The target is a capsule biosynthesis phosphatase from Pseudomonadota, and the chain shown may be only one domain of it. The binder is an 80-residue minibinder. Structures and outcomes alike are computed, not measured, so every statement about binding below is a prediction drawn from modelled complexes.

Target sequence: MIETEKALVVDVDGTLCAIKRPDESYADMVPEPRMLARLRALHAEGWHIILSSARGMRSNDGNVGRIGKTAAPGMLQWLIEHEIPFDELHLAKPWPGRQGFYVDDRSVRPREFLQLSLEELNALVDRDRVARSFAETGSAEEDRS

Starting binder sequence: QKSVTLRINDDGSPSVASASSEEARAYAEELIKELAKKYDPKSMAYLKELLRRLGEQGFPIVIVITPEGYKAMVENAKAQ

In the starting model, the binder lays two helices and a strand against the target. Met44, Leu47, Lys48 and Leu51 on binder helix 2 face target Ala72, Pro73, Leu76, Gln77 and Ile80. Binder strand 3, residues 60 to 65, runs beside the target strand Glu88 to Leu91, with backbone hydrogen bonds from Ile63 to Leu89 and from Ile65 to Asp87. On binder helix 3, Tyr70 covers target Ile80 and the loop from Glu83 to Phe86, while Lys78 forms a salt bridge with target Glu83.

### Round 1: Lys48Glu

This swap reverses the charge at binder position 48, on helix 2. Predicted affinity after Lys48Glu stands about level with that of the starting design, which remains the current lead. Lys48 lies against target Pro73 and hydrogen-bonds to Gln77; Glu48 keeps the first contact and loses the second. An added backbone hydrogen bond between binder Ile61 and target Leu91 may offset that loss.

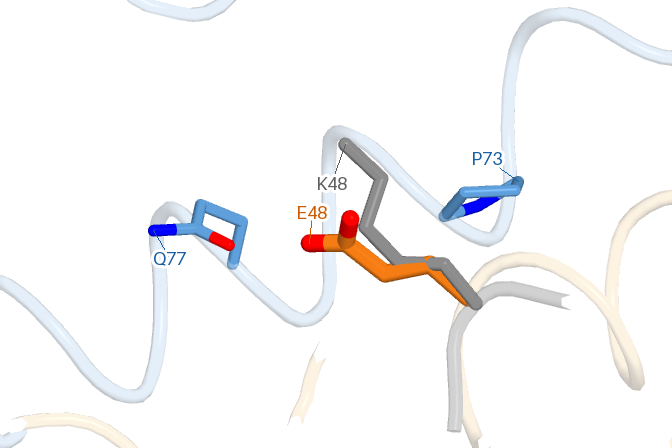
Close-up of Lys48Glu, with the old side chain gray, the new one orange, and target Pro73 and Gln77 blue. Dashes in these pictures mark polar contacts in a single prediction; the text goes by what most predictions agree on, which may be fewer bonds.

### Round 2: Leu51Asn

Here a polar side chain replaces a greasy one on binder helix 2. With Leu51Asn, the binder likely ranks below the current lead, which is kept. Leu51 nestles among target Ala72, Pro73 and Leu76. Asn51 has only faint contact with target Gly68 and Lys69. A plausible reason is that a polar amide is a poor substitute for leucine beside these nonpolar neighbors.

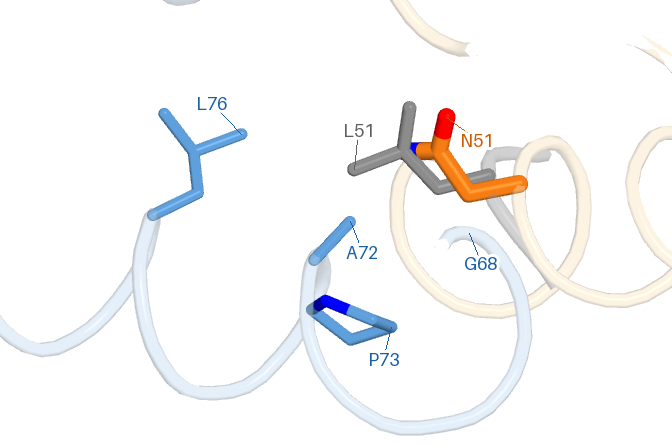
Close-up of Leu51Asn, showing target Gly68, Ala72, Pro73 and Leu76.

### Round 3: Ile63Val

This swap trims a little bulk from the middle of binder strand 3. Should Ile63Val be made, recognition of the target is expected to continue about unaltered, and the current lead stays. Val63 keeps the backbone hydrogen bond to target Leu89 but loses the side-chain packing on that residue. Valine is still nonpolar and only slightly smaller, which probably makes the change tolerable.

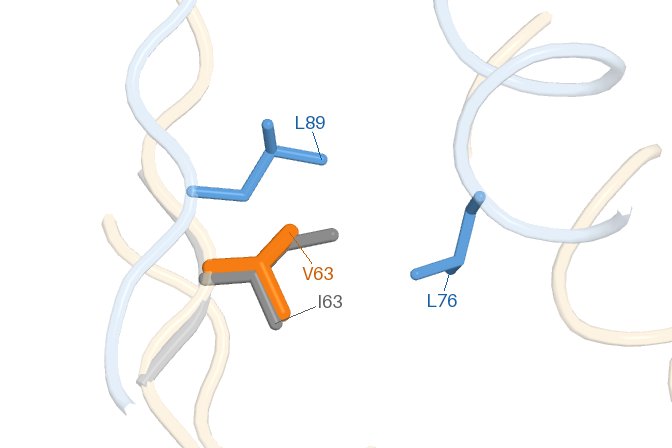
Close-up of Ile63Val, showing target Leu76 and Leu89.

### Round 4: Ile65Ala

At the end of binder strand 3, a large side chain becomes a small one. The predicted change in binding for Ile65Ala is a large increase, so this design becomes the current lead. Ile65 touches target Phe86, and Ala65 gives that up while keeping its backbone hydrogen bond to Asp87. Elsewhere, binder Ile63 now also reaches target Leu76, and Lys48 packs on Gln77. The smaller side chain may let its neighbors settle better, though the contacts alone do not account for so large a gain.

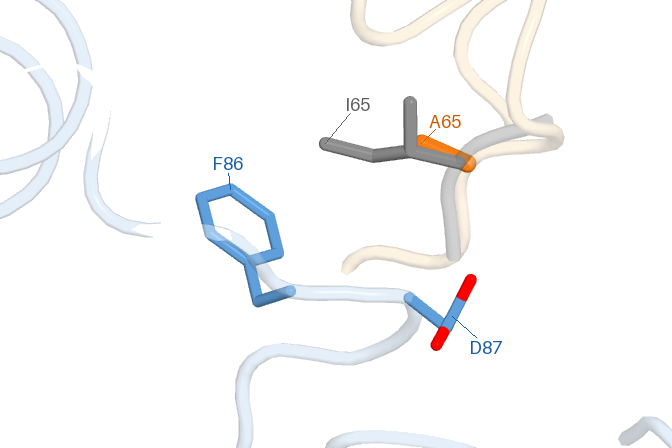
Close-up of Ile65Ala, showing target Phe86 and Asp87.

### Round 5: Tyr70Asn

Binder helix 3 now loses its aromatic ring at position 70. In the Tyr70Asn variant, predicted recognition of the target is poorer than in the current lead, which is retained. Tyr70 packs on target Ile80, Ile84, Pro85 and Phe86, and its side chain hydrogen-bonds to the backbone of Glu83 and Ile84. Asn70 keeps only a hydrogen bond to the backbone of Phe86. The likely cost is the loss of a broad aromatic surface.

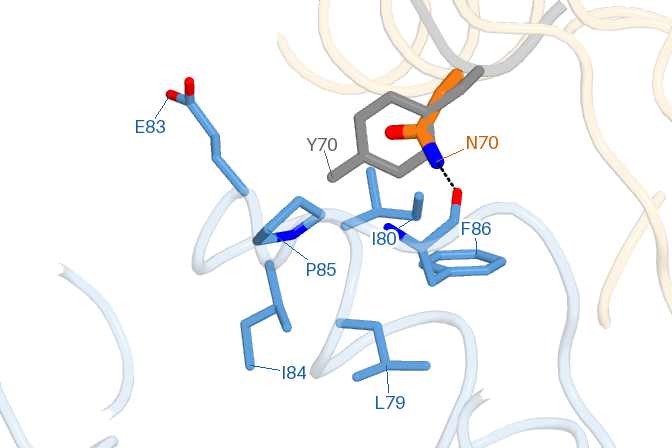
Close-up of Tyr70Asn, showing target Leu79, Ile80, Glu83, Ile84, Pro85 and Phe86.

### Round 6: Ile63Asn

Position 63 on binder strand 3 turns polar. Predicted affinity after Ile63Asn stands far below that of the current lead, which does not change. Ile63 packs on target Leu76 and Leu89. Asn63 retains the backbone hydrogen bond to Leu89 but neither side-chain contact. This suggests that the backbone link is not enough without a nonpolar side chain between the two leucines.

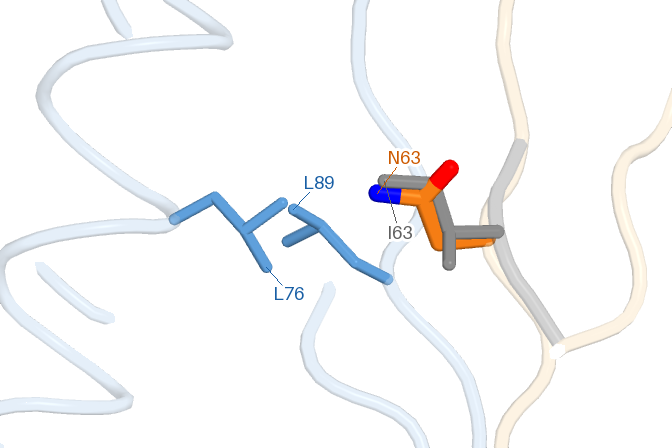
Close-up of Ile63Asn, showing target Leu76 and Leu89.

### Round 7: Leu51Tyr

Binder helix 2 receives a bulky aromatic residue at position 51. With Leu51Tyr, the binder likely ranks far below the current lead, so the swap is not carried forward. Tyr51 still meets target Ala72 and Leu76 but loses Pro73, and the backbone hydrogen bond between binder Ile61 and target Leu91 disappears. The larger ring probably fits this site less well than leucine.

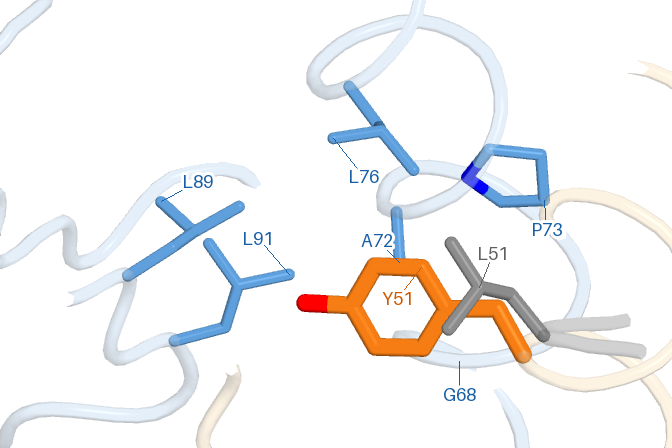
Close-up of Leu51Tyr, showing target Gly68, Ala72, Pro73, Leu76, Leu89 and Leu91.

### Round 8: Ile63Lys

A charged side chain now takes the central strand position of the binder. Should Ile63Lys be made, recognition of the target is predicted to deteriorate greatly; the current lead holds. Ile63 loses its packing on target Leu76 and Leu89 along with its backbone hydrogen bond to Leu89. Lys63 packs on target Glu88 instead, and contacts from binder Met44 and Val62 vanish too. An opposite charge nearby apparently does not repay placing lysine at a nonpolar site.

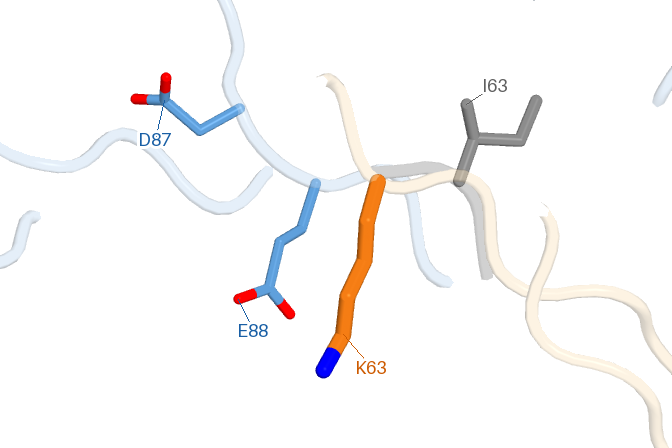
Close-up of Ile63Lys, with the old binder laid onto the new pose and target Asp87 and Glu88 shown.

### Round 9: Ile63Trp

The same binder position is now given a large aromatic ring. The predicted change in binding for Ile63Trp is a large decrease, and the current lead stands. Trp63 makes the same listed contacts as Ile63: packing on target Leu76 and Leu89, plus the backbone hydrogen bond to Leu89. The contacts therefore do not explain the drop; excess bulk is one possible cause.

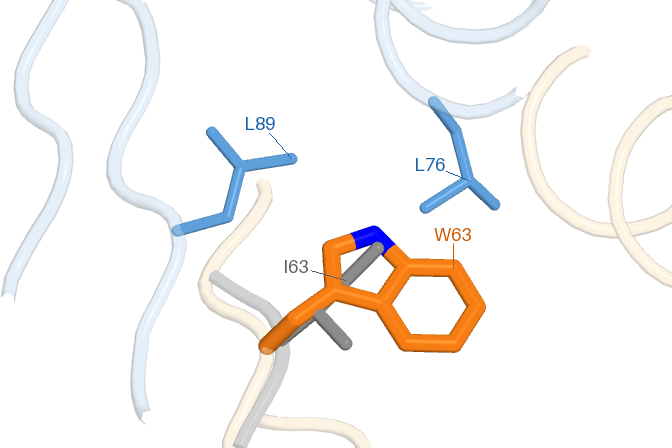
Close-up of Ile63Trp, showing target Leu76 and Leu89.

### Round 10: Met44Trp

On binder helix 2, tryptophan replaces a slender, flexible methionine. In the Met44Trp variant, predicted recognition of the target is much poorer than in the current lead, which remains in place. Both side chains pack on target Leu76, Gln77 and Ile80. Around Trp44, however, binder Lys48 loses its contacts with Gln77, and Ile63 no longer reaches Leu76. The added size may be disturbing these neighbors.

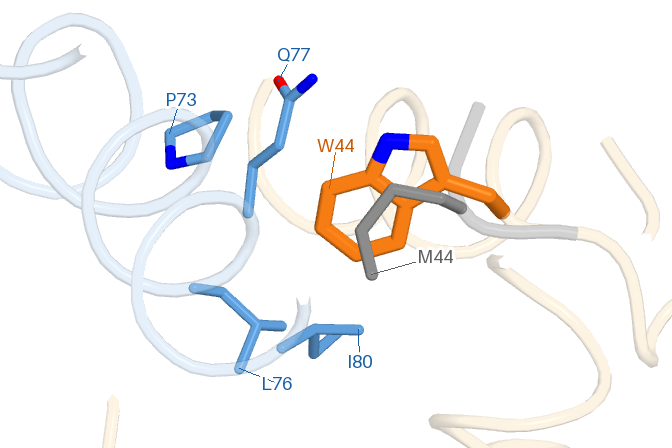
Close-up of Met44Trp, showing target Pro73, Leu76, Gln77 and Ile80.

### Round 11: Gln1Asn

This swap shortens a polar side chain in the loop at the start of the binder. Predicted affinity after Gln1Asn stands about level with that of the current lead, which is unchanged. Neither Gln1 nor Asn1 has a steady contact with the target, so a small change between two similar amides would be expected to matter little.

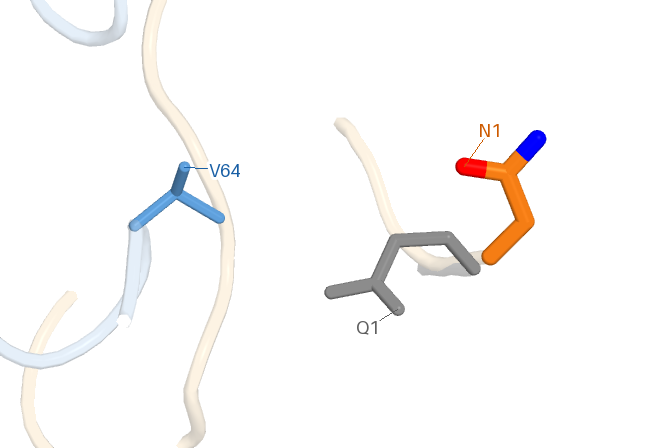
Close-up of Gln1Asn, showing target Val64.

### Round 12: Pro60Lys

At the start of binder strand 3, a flexible charged residue replaces a rigid proline. With Pro60Lys, the binder likely ranks above the current lead and takes its place, joining Ile65Ala. Both Pro60 and Lys60 pack on target Val64. Binder Gln1 now touches Val64 as well, while the backbone hydrogen bond between Ile61 and target Leu91 is lost. Relief from proline's rigidity may help, but the contacts do not settle the matter.

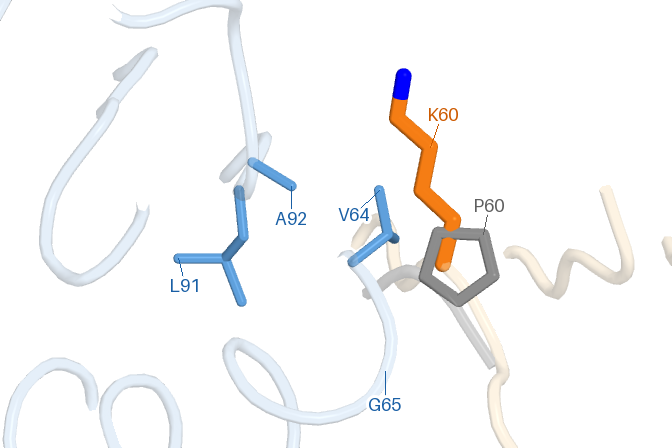
Close-up of Pro60Lys, showing target Val64, Gly65, Leu91 and Ala92.

### Round 13: Lys48Leu

Binder position 48 now becomes nonpolar. Should Lys48Leu be made, recognition of the target is predicted to deteriorate, and the current lead stays. Leu48 packs on target Pro73, Leu76 and Gln77 but cannot keep the side-chain hydrogen bond to Gln77, and binder Met44 loses contact with Leu76 and Gln77. Glutamate also lacks that bond yet holds level in the earlier background, so the missing bond alone is a weak explanation; a charged side chain may simply suit this position better.

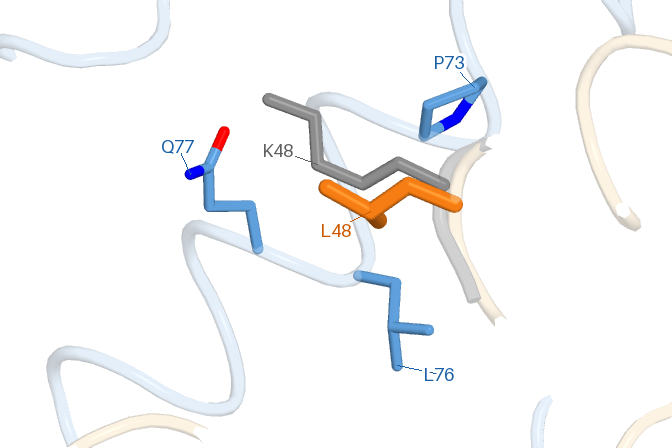
Close-up of Lys48Leu, showing target Pro73, Leu76 and Gln77.

### Round 14: Lys60Leu

The lysine introduced at binder position 60 gives way to a nonpolar residue. The predicted change in binding for Lys60Leu is close to none, so the current lead keeps Lys60. Leu60 packs on target Val64 just as Lys60 does. A positive charge therefore seems unnecessary here.

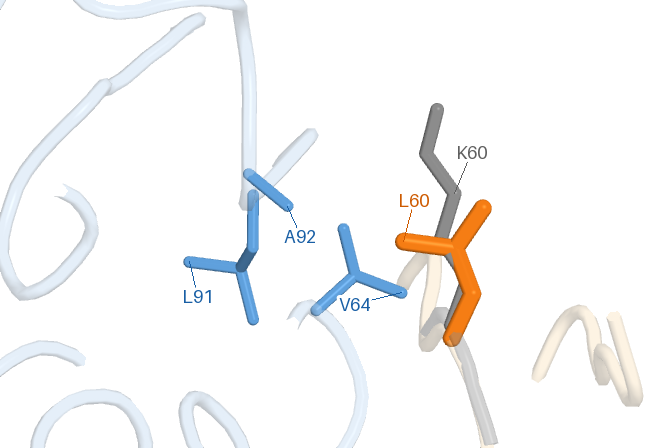
Close-up of Lys60Leu, showing target Val64, Leu91 and Ala92.

### Round 15: Val64Ile

This swap slightly enlarges a nonpolar side chain on binder strand 3. In the Val64Ile variant, predicted recognition of the target is about equal to that of the current lead, which is kept. Binder Val64 and Ile64 both pack on target Glu88, and the close similarity of the two side chains fits the flat result.

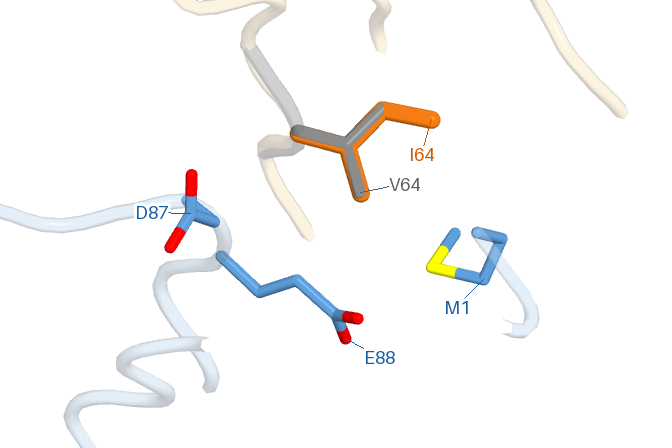
Close-up of Val64Ile, showing target Met1, Asp87 and Glu88.

### Round 16: Met73Leu

One nonpolar residue replaces another on binder helix 3. Predicted affinity after Met73Leu stands about level with that of the current lead, which does not change. Met73 and Leu73 both rest on target Ile80, so the greasy contact is preserved.

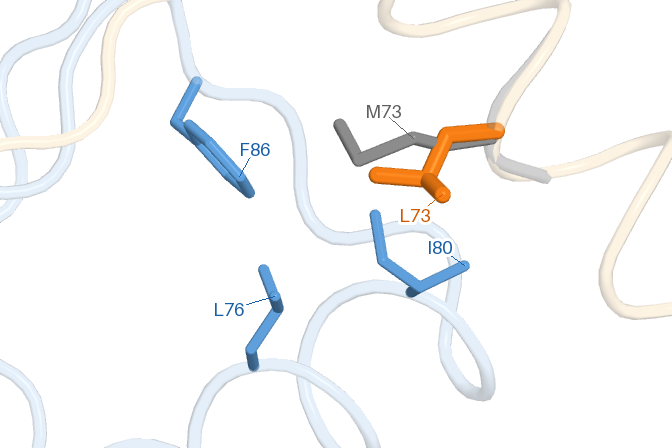
Close-up of Met73Leu, showing target Leu76, Ile80 and Phe86.

### Round 17: Tyr70Glu

Binder position 70 exchanges its aromatic ring for a negative charge. With Tyr70Glu, the binder likely ranks below the current lead, which remains. Glu70 still packs on target Pro85 and Phe86 and hydrogen-bonds to the backbone of Phe86, but it loses Ile80 and Ile84. It also sits close to target Asp87, whose like charge probably adds to the cost of losing the ring.

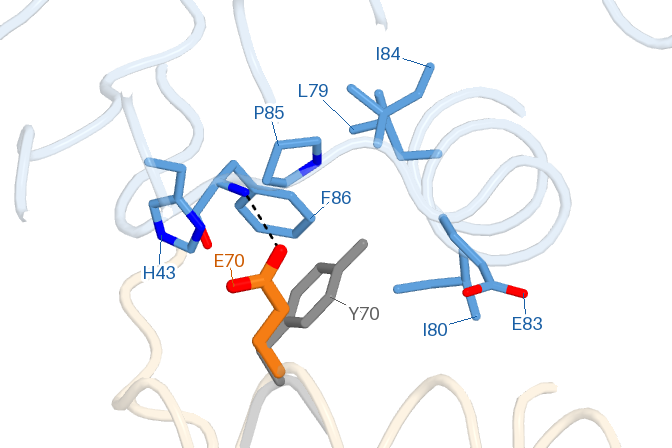
Close-up of Tyr70Glu, showing target His43, Leu79, Ile80, Glu83, Ile84, Pro85 and Phe86.

### Round 18: Lys60Asp

Binder position 60 now switches from positive to negative. Should Lys60Asp be made, recognition of the target is expected to continue about unaltered, and Lys60 stays in the lead. Asp60 still packs on target Val64. With lysine, leucine and aspartate all about level, the earlier gain at this position more likely comes from removing proline than from any particular charge.

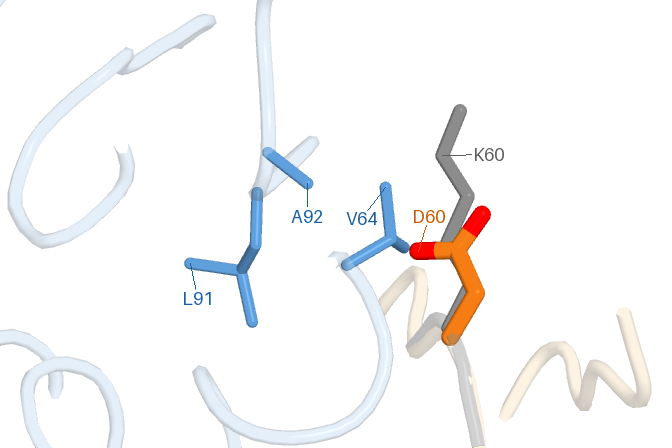
Close-up of Lys60Asp, showing target Val64, Leu91 and Ala92.

### The final design and what the target wants

The best design overall is the starting binder with Ile65Ala and Pro60Lys, predicted to bind far better than the start.

Final binder sequence: QKSVTLRINDDGSPSVASASSEEARAYAEELIKELAKKYDPKSMAYLKELLRRLGEQGFKIVIVATPEGYKAMVENAKAQ

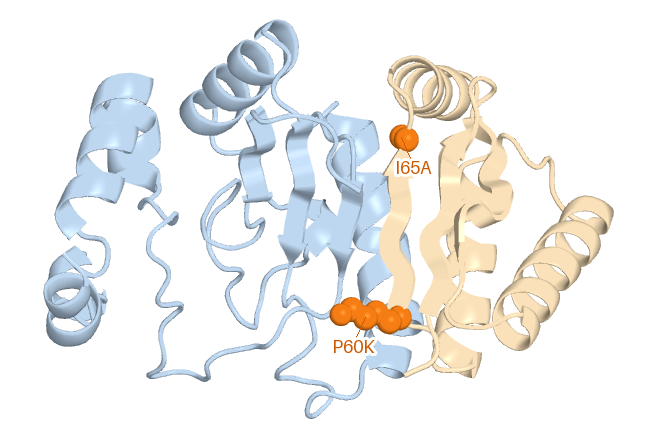
The whole final complex, with the target pale blue, the binder pale orange, and the side chains that differ from the start as orange spheres.

The predictions favor a binder that offers this target a fitted nonpolar core. Position 63 matters most clearly: it needs a mid-sized aliphatic side chain beside target Leu76 and Leu89. Isoleucine serves well and valine held level in the original background, whereas asparagine, lysine and tryptophan all fall far behind. Position 51 favors leucine against Ala72, Pro73 and Leu76, over both a polar and a bulky aromatic replacement. Methionine at 44 is preferred to tryptophan, the only alternative tried.

Position 70 wants tyrosine, whose ring covers Ile80 and the Ile84 to Phe86 stretch while its side chain hydrogen-bonds to the loop backbone. Small polar or acidic substitutes are best avoided. At 48, a charged residue looks safer than leucine, though glutamate was tried only before the other changes.

At the strand's ends, alanine at 65 is strongly favored over isoleucine, and position 60 appears to want almost anything but proline. Positions 1, 64 and 73 tolerate the close substitutes tried. The salt bridge from Lys78 to target Glu83 is present throughout but untested, so its worth remains open.